Minibinder variants against a SUKH-3 immunity protein

Target, the SUKH-3 immunity protein of a toxin-antitoxin system: MAVVPVEPRPLNDAERAVLEYLLQADFAGASALRGQVGRAEVVATWGAGSVSVDLRVRGLEQRPASQSALAPVGALVYGDRGEYVGELLLWTDGGTALSALEYAWVTDEMPTSLPSVDRFRRTVD

Starting minibinder, 81 residues: RNYQLLTKEEYLALSLKEKRVELLLRQIEDGKGIKADFDTVDPEDLVDAIEAAGYDVDKEALENMTPEEKREFLVDEYVPN

This is the structural model for those sequences.
Amino acid sequence: MAVVPVEPRPLNDAERAVLEYLLQADFAGASALRGQVGRAEVVATWGAGSVSVDLRVRGLEQRPASQSALAPVGALVYGDRGEYVGELLLWTDGGTALSALEYAWVTDEMPTSLPSVDRFRRTVD
Amino acid sequence: RNYQLLTKEEYLALSLKEKRVELLLRQIEDGKGIKADFDTVDPEDLVDAIEAAGYDVDKEALENMTPEEKREFLVDEYVPN
């Protein structure tokens, strides 16, 4: 629920894998966003233990949160038996800068790890 | 409304239940050939999402069903293929 600031850190391997997966989609601005992944830092989580994170891109000026926009890409996440579990979502500042990676879920318990990309089916608008 | 996403601030302000229902509502309304297995979904959340999509759920039919029976009934009756 509450955003919790953390010491800025680079993306971990799981976060990078998810972002690279989502950014392989063919949408306007995807190439520019892909170029930011190497400079992205995690600066907050969306609650204690949450794997949803706010991002800052080194060398880019941050914009007000009111300019947040969801990239036109996502991934549905399925569990070991093929059941629908949730969705990976990519937030941007006005379509031009990475600003958050969200794992939203429909199960009773908040996930505490990002799923392997093997469990994704890409959503495209 | 065509269900363009809420702002990030609006989305973070939803309760956990409201977020689950919003995700389910998107699945019901998109209908993009996703064969969803709702085995882990609370049937009450599924009812709420179906009602938010504009359907009137036959709640009397749900009496005396197990959760698995409820999910199957709700998907068969209200969720497009």

The site consisted of target strands carrying Asp54, Trp91, Glu102 and Trp105, bordered by loops carrying Trp46, Tyr84 and Val106. The starting binder met it mainly through its first two helices and the following loop. All outcomes rest on scoring predicted structures, so neither structures nor outcomes were measured.

Each round was compared with the baseline, the best design up to that point. In every contact described, the first residue is the binder's and its partners are the target's.

Round 1 made G31V in helix 2, where Gly31 had no consistent target contact. The variant came out far ahead in the prediction and became the baseline. Val31 had no lasting partner either, but the binder shifted: Tyr11 met Trp91, Arg20 hydrogen-bonded to the backbone of Trp105 and Thr107, and Asp37 left Glu83 and Tyr84. Replacing a flexible glycine may have helped indirectly, by changing how the helix sat.

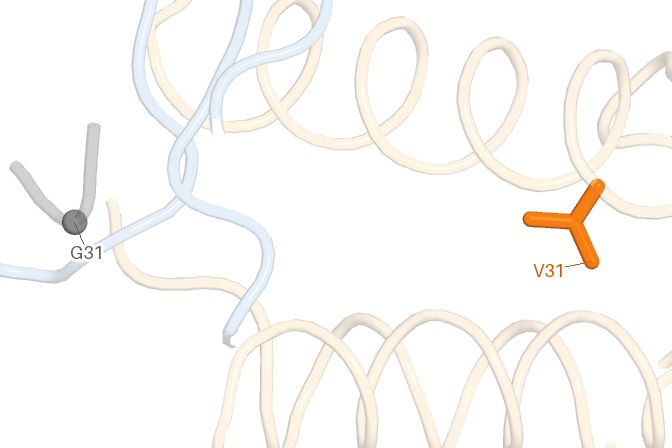
G31V, with the old binder laid onto the new pose, the old residue gray and the new orange; target residues, blue in close-ups, are too distant to appear here. Only one of the repeated predictions is pictured each time, with dashes for its possible hydrogen bonds; the text goes by what most predictions agree on, which may be fewer bonds.

Round 2 combined Y11V+D30K. Tyr11 in helix 1 had touched Trp91 and hydrogen-bonded to Glu102, while Asp30 in helix 2 had touched Leu76 and paired with Arg121. The predicted effect was positive, and both substitutions were carried forward. Val11 stayed against Trp91, and Tyr3 took over the bond to Glu102. Lys30 lay along Leu76 and Thr123 and formed a salt bridge with Asp125. Lysine plausibly suited the target's acidic end, though neither substitution was tested alone.

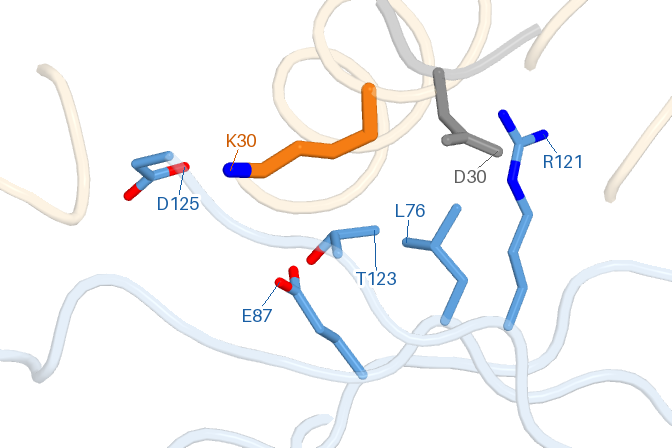
D30K with target Leu76, Glu87, Arg121, Thr123 and Asp125.

Round 3 tried Y3K+L12I+L23W. Tyr3, in the opening loop, had contacted Leu89 and Glu102; Leu12 in helix 1 had met Met1, Val3 and Trp46; and Leu23 in helix 2 had covered Ala104, Trp105 and Val106. This design fell far behind in the prediction and could not be placed reliably on the target. Tryptophan may have been too bulky, but the other substitutions could also have been responsible.

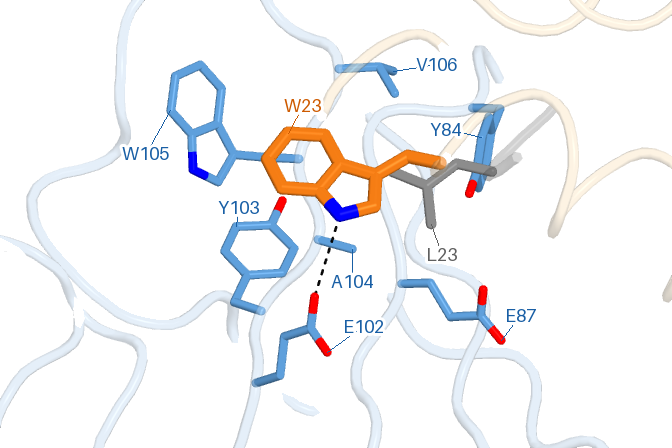
L23W with target Tyr84, Glu87 and Glu102 through Val106.

In round 4, Y3L+L24M+A53V changed Tyr3 again, along with Leu24, which had rested on Tyr84, and Ala53 in helix 3, which had grazed it. The predicted effect was strongly negative. Val53 reached Leu76, Tyr78 and Tyr84, but Leu3 and Met24 had no stable partners, and Leu23 lost Tyr84, Trp105 and Val106. The gain on helix 3 perhaps came at the expense of helix 2.

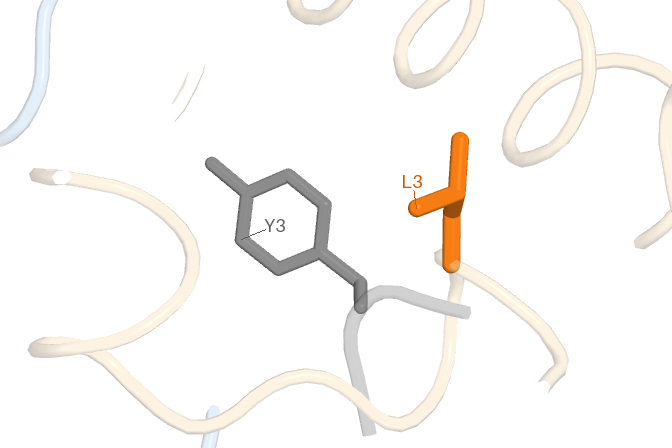
Y3L, with the old binder laid onto the new pose and no target residue near enough to draw.

Round 5 introduced Q4L+T7L+P80K, all in loops. Gln4 had brushed Leu70, Thr7 had touched Ser66, and Pro80 had rested on Asp108. The variant came out behind in the prediction. Leu4 met Asp125, Leu7 only skimmed Ser68 and Trp91, and Lys80 formed a salt bridge with Asp108. Polar contacts also appeared elsewhere, so the contacts do not readily explain the decline.

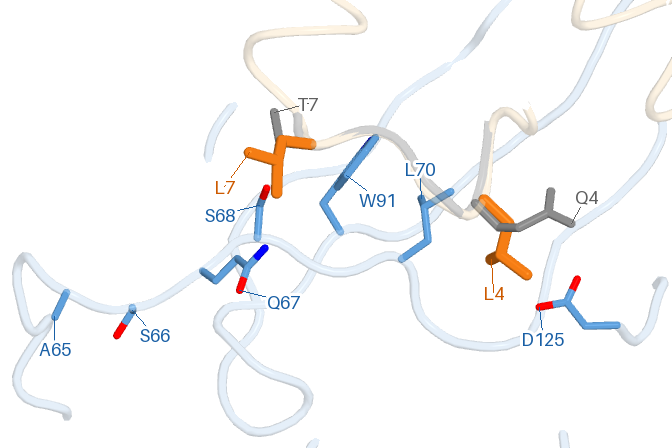
T7L and Q4L with target Ala65 through Ser68, Leu70, Trp91 and Asp125.

Round 6, V11Y+L23I, replaced the valine against Trp91 and the leucine over Ala104 through Val106. The prediction put it far behind. Tyr11 regained Glu102 as Tyr3 lost it, and Ile23 leaned on Tyr84, Ala104 and Val106 without reaching Trp105. Isoleucine branches close to the backbone and may have fitted this helical position poorly.

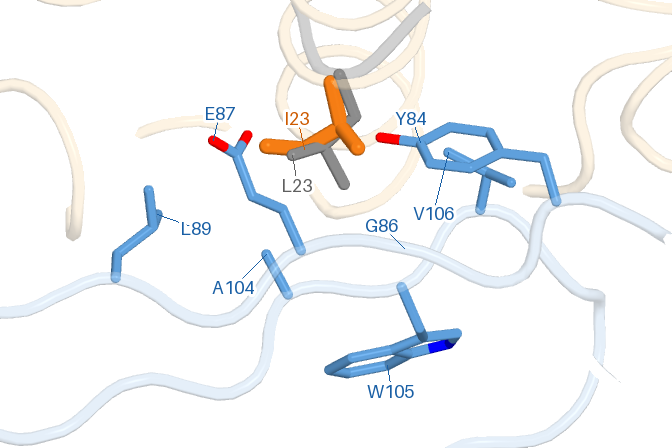
L23I with target Tyr84, Glu87, Leu89 and Ala104 through Val106.

Round 7 made L6H+K8I. Leu6 had only brushed Trp91, whereas Lys8 in helix 1 had lain against Trp46 and Trp91 and formed a salt bridge with Asp54. The predicted effect was strongly negative, with no dependable binding arrangement. Losing lysine's reach and charge is a likely cause, although His6 may have contributed.

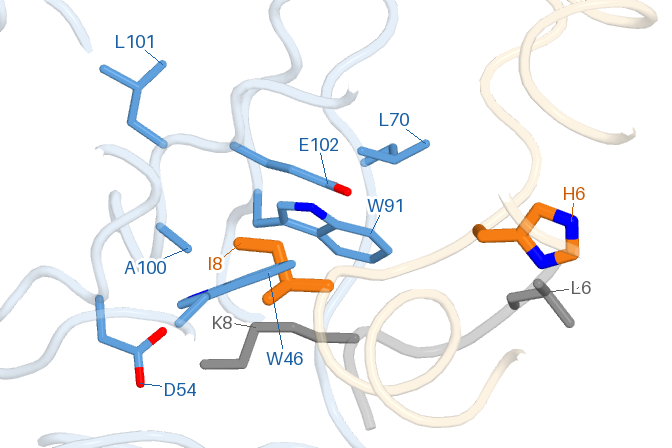
K8I and L6H laid onto the earlier pose, with target residues including Trp46, Asp54 and Trp91.

Round 8 placed K19H+R20Y in helix 2. Lys19 had paired with Glu102, and Arg20 had touched Val106 and bonded to the backbone of Val106 and Thr107. This pair came out behind in the prediction. Tyr20 preserved those bonds, while His19 touched Met1 and Ala104 and hydrogen-bonded to Glu102. Trading a salt bridge for a mostly neutral histidine may have been the cost.

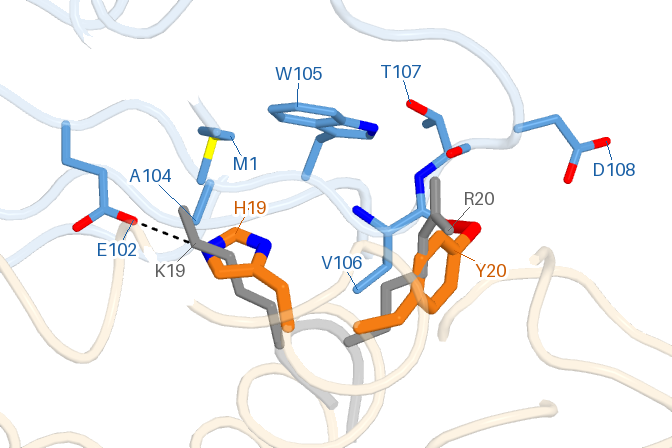
R20Y and K19H with target Met1, Glu102 and Ala104 through Asp108.

Round 9, Y3Q+R20K+R26K, altered Tyr3 at Glu102, Arg20 at Val106, and Arg26 in helix 2, which had formed a salt bridge with Glu87. A large negative effect was predicted. Lys20 still bonded to the Thr107 backbone, but Gln3 and Lys26 held no regular contacts, and Lys30 lost its bridge to Asp125. Positive charge alone may not replace arginine's reach at position 26.

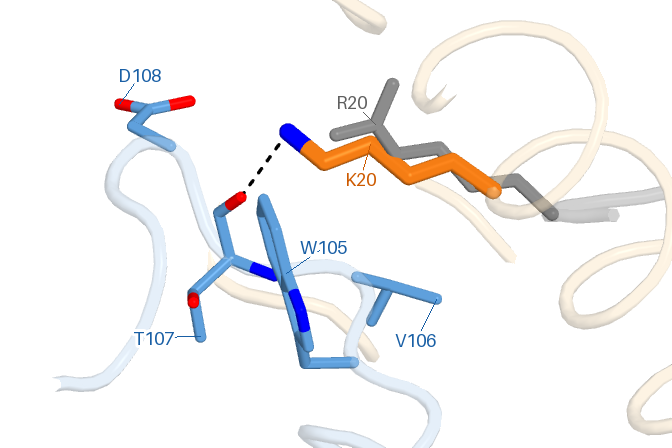
R20K with target Trp105 through Asp108.

Round 10 tested K8D+A52I. Lys8 had paired with Asp54, and Ala52 in helix 3 had shared a backbone hydrogen bond with Tyr84. The design ended far behind in the prediction, and its placement was uncertain. Asp8 would probably repel Asp54, though a bulkier residue 52 could also have crowded the interface.

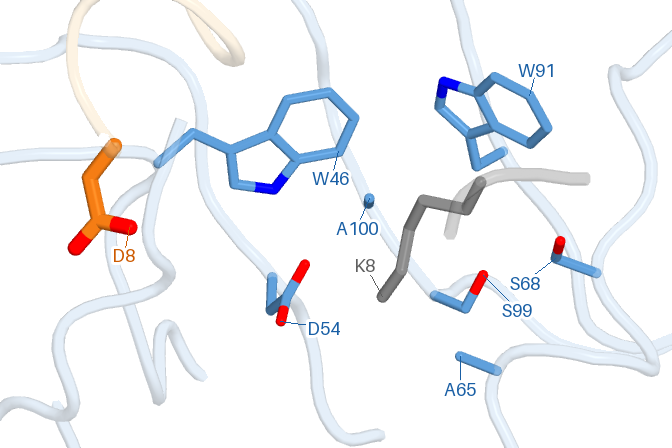
K8D laid onto the earlier pose, with target residues including Trp46, Asp54, Ser68 and Trp91.

Round 11 brought K19N+R26E+V31Y. Lys19 and Arg26 had paired with Glu102 and Glu87 respectively, and Val31 had lightly touched Leu76, Tyr78 and Arg121. The predicted effect was sharply negative, and no convincing complex emerged. Removing one positive charge and reversing another opposite glutamates is a plausible reason, but the tyrosine's part is unknown.

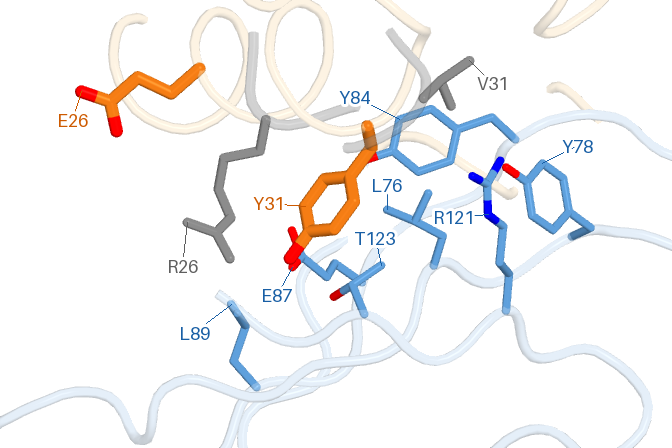
V31Y and R26E laid onto the earlier pose, with target residues including Leu76, Tyr78, Glu87 and Arg121.

Round 12 made R20I alone, removing the arginine that had bonded to the backbone of Val106 and Thr107. The prediction was about level, so the baseline stayed. Ile20 kept only the packing against Val106, while Tyr55 gained a hydrogen bond to Asp108. The arginine's bonds therefore seemed dispensable here.

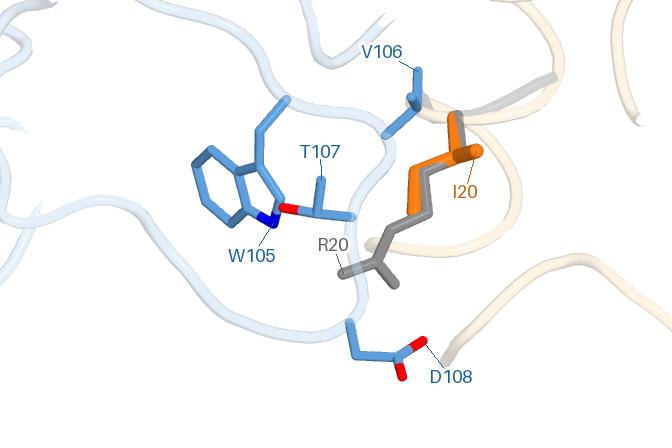
R20I with target Trp105 through Asp108.

Round 13 combined V11Y+Q27Y, where Val11 had touched Trp91 and Gln27 in helix 2 had touched Tyr84. The predicted effect was roughly neutral, and neither was kept. Tyr27 remained on Tyr84, and Tyr11 contacted Trp46, Trp91 and Glu102 as Tyr3 let go of Leu89 and Glu102. Tyrosines at binder positions 3 and 11 appeared to be alternative partners for that glutamate, which points toward L23I as the problem in round 6.

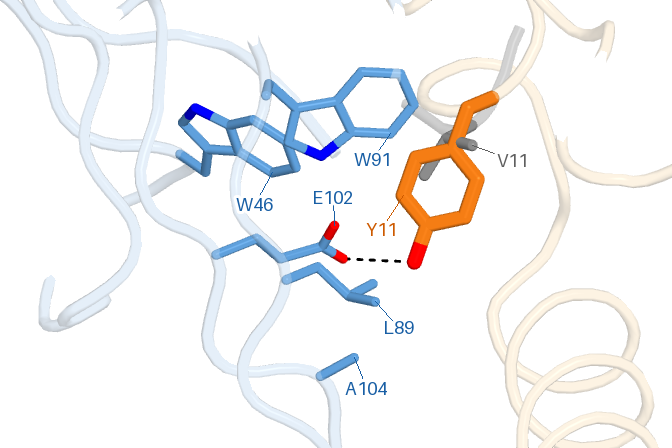
V11Y with target Trp46, Leu89, Trp91, Glu102 and Ala104.

In round 14, Y3M+L6I replaced the tyrosine on Leu89 and Glu102 and the leucine at the edge of Trp91. The variant came out about even in the prediction and was not adopted. Met3 had no persistent contact, and Ile6 remained peripheral. Losing Tyr3 was thus unlikely by itself to explain the earlier large declines.

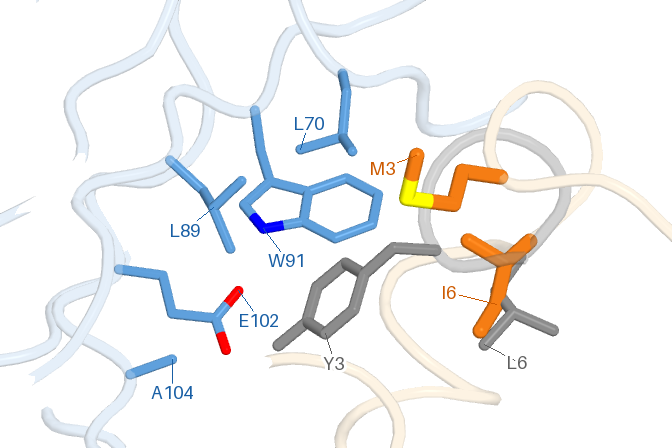
Y3M and L6I with target Leu70, Leu89, Trp91, Glu102 and Ala104.

Round 15 tried L23K+Q27H+Y55K. Leu23 had covered Ala104 through Val106, Gln27 had rested on Tyr84, and the loop residue Tyr55 had grazed Asp108. The design came out ahead in the prediction and became the baseline. Lys23 kept Ala104 and formed a salt bridge with Glu87, His27 touched Tyr78 and Tyr84 and hydrogen-bonded to the former, and Lys55 paired with Asp108. Arg26 also gained a bridge to Asp125. Better charge matching with the acidic surface probably helped, though no single substitution can be credited.

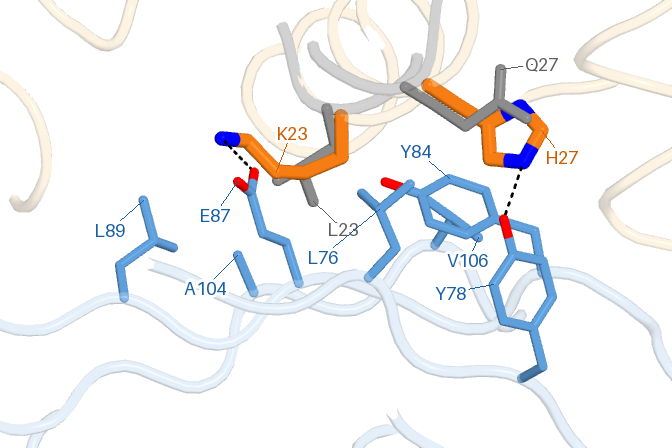
L23K and Q27H with target residues including Tyr78, Tyr84, Glu87 and Ala104.

Round 16 made Y3K+H27V+P80Q. Tyr3 had contacted Leu89 and Glu102, His27 had engaged Tyr78 and Tyr84, and Pro80 had touched Asp108. The predicted effect was strongly negative. The binder shifted, Lys3 found no regular partner, and Leu16 left Trp105. Gln80 stayed on Asp108, while Val27 met Tyr84 and Val106 but not Tyr78. Losing the histidine's hydrogen bond may have contributed.

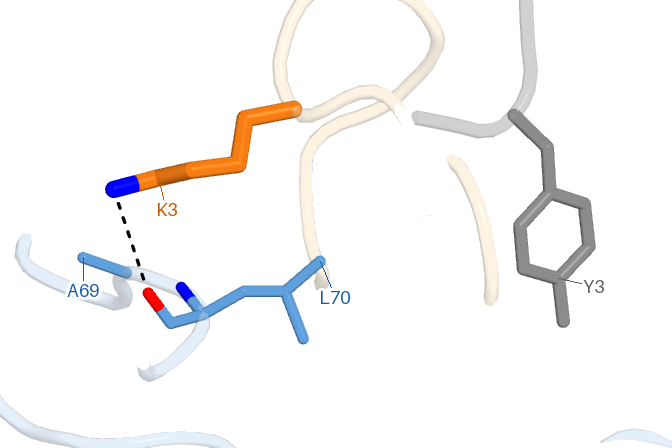
Y3K, with the old binder laid onto the new pose, beside target Ala69 and Leu70.

The best design overall came from round 15, carried Y11V+L23K+Q27H+D30K+G31V+Y55K, and finished far ahead of the start in the prediction, with a confidently modelled interface: RNYQLLTKEEVLALSLKEKRVEKLLRHIEKVKGIKADFDTVDPEDLVDAIEAAGKDVDKEALENMTPEEKREFLVDEYVPN

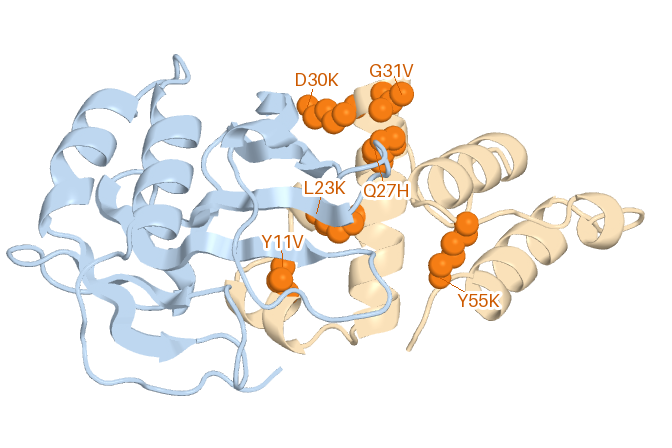
The final complex, with the target pale blue, the binder pale orange and side chains that differ from the start as orange spheres.

The predictions favored a binder that met this target's acidic residues with long, positive side chains: Lys8 at Asp54, Lys19 at Glu102, Lys23 and Arg26 at Glu87, Lys30 at Asp125, and Lys55 at Asp108. Packing on aromatic residues accompanied these pairs, with Lys8 and Val11 on Trp91, Leu12 on Trp46, Leu16 on Trp105, and His27 on Tyr78 and Tyr84. Valine over glycine at binder position 31 was the only gain traced to one substitution, so the other preferences are inferences from combinations and contacts.

Binder position 20 tolerated isoleucine, and combinations with methionine at 3 or tyrosine at 11 came out level. The predictions disfavored combinations that removed or reversed positive charge at 8, 19 or 26, shortened Arg26 to lysine, put tryptophan or isoleucine at 23, or enlarged the alanines at 52 and 53.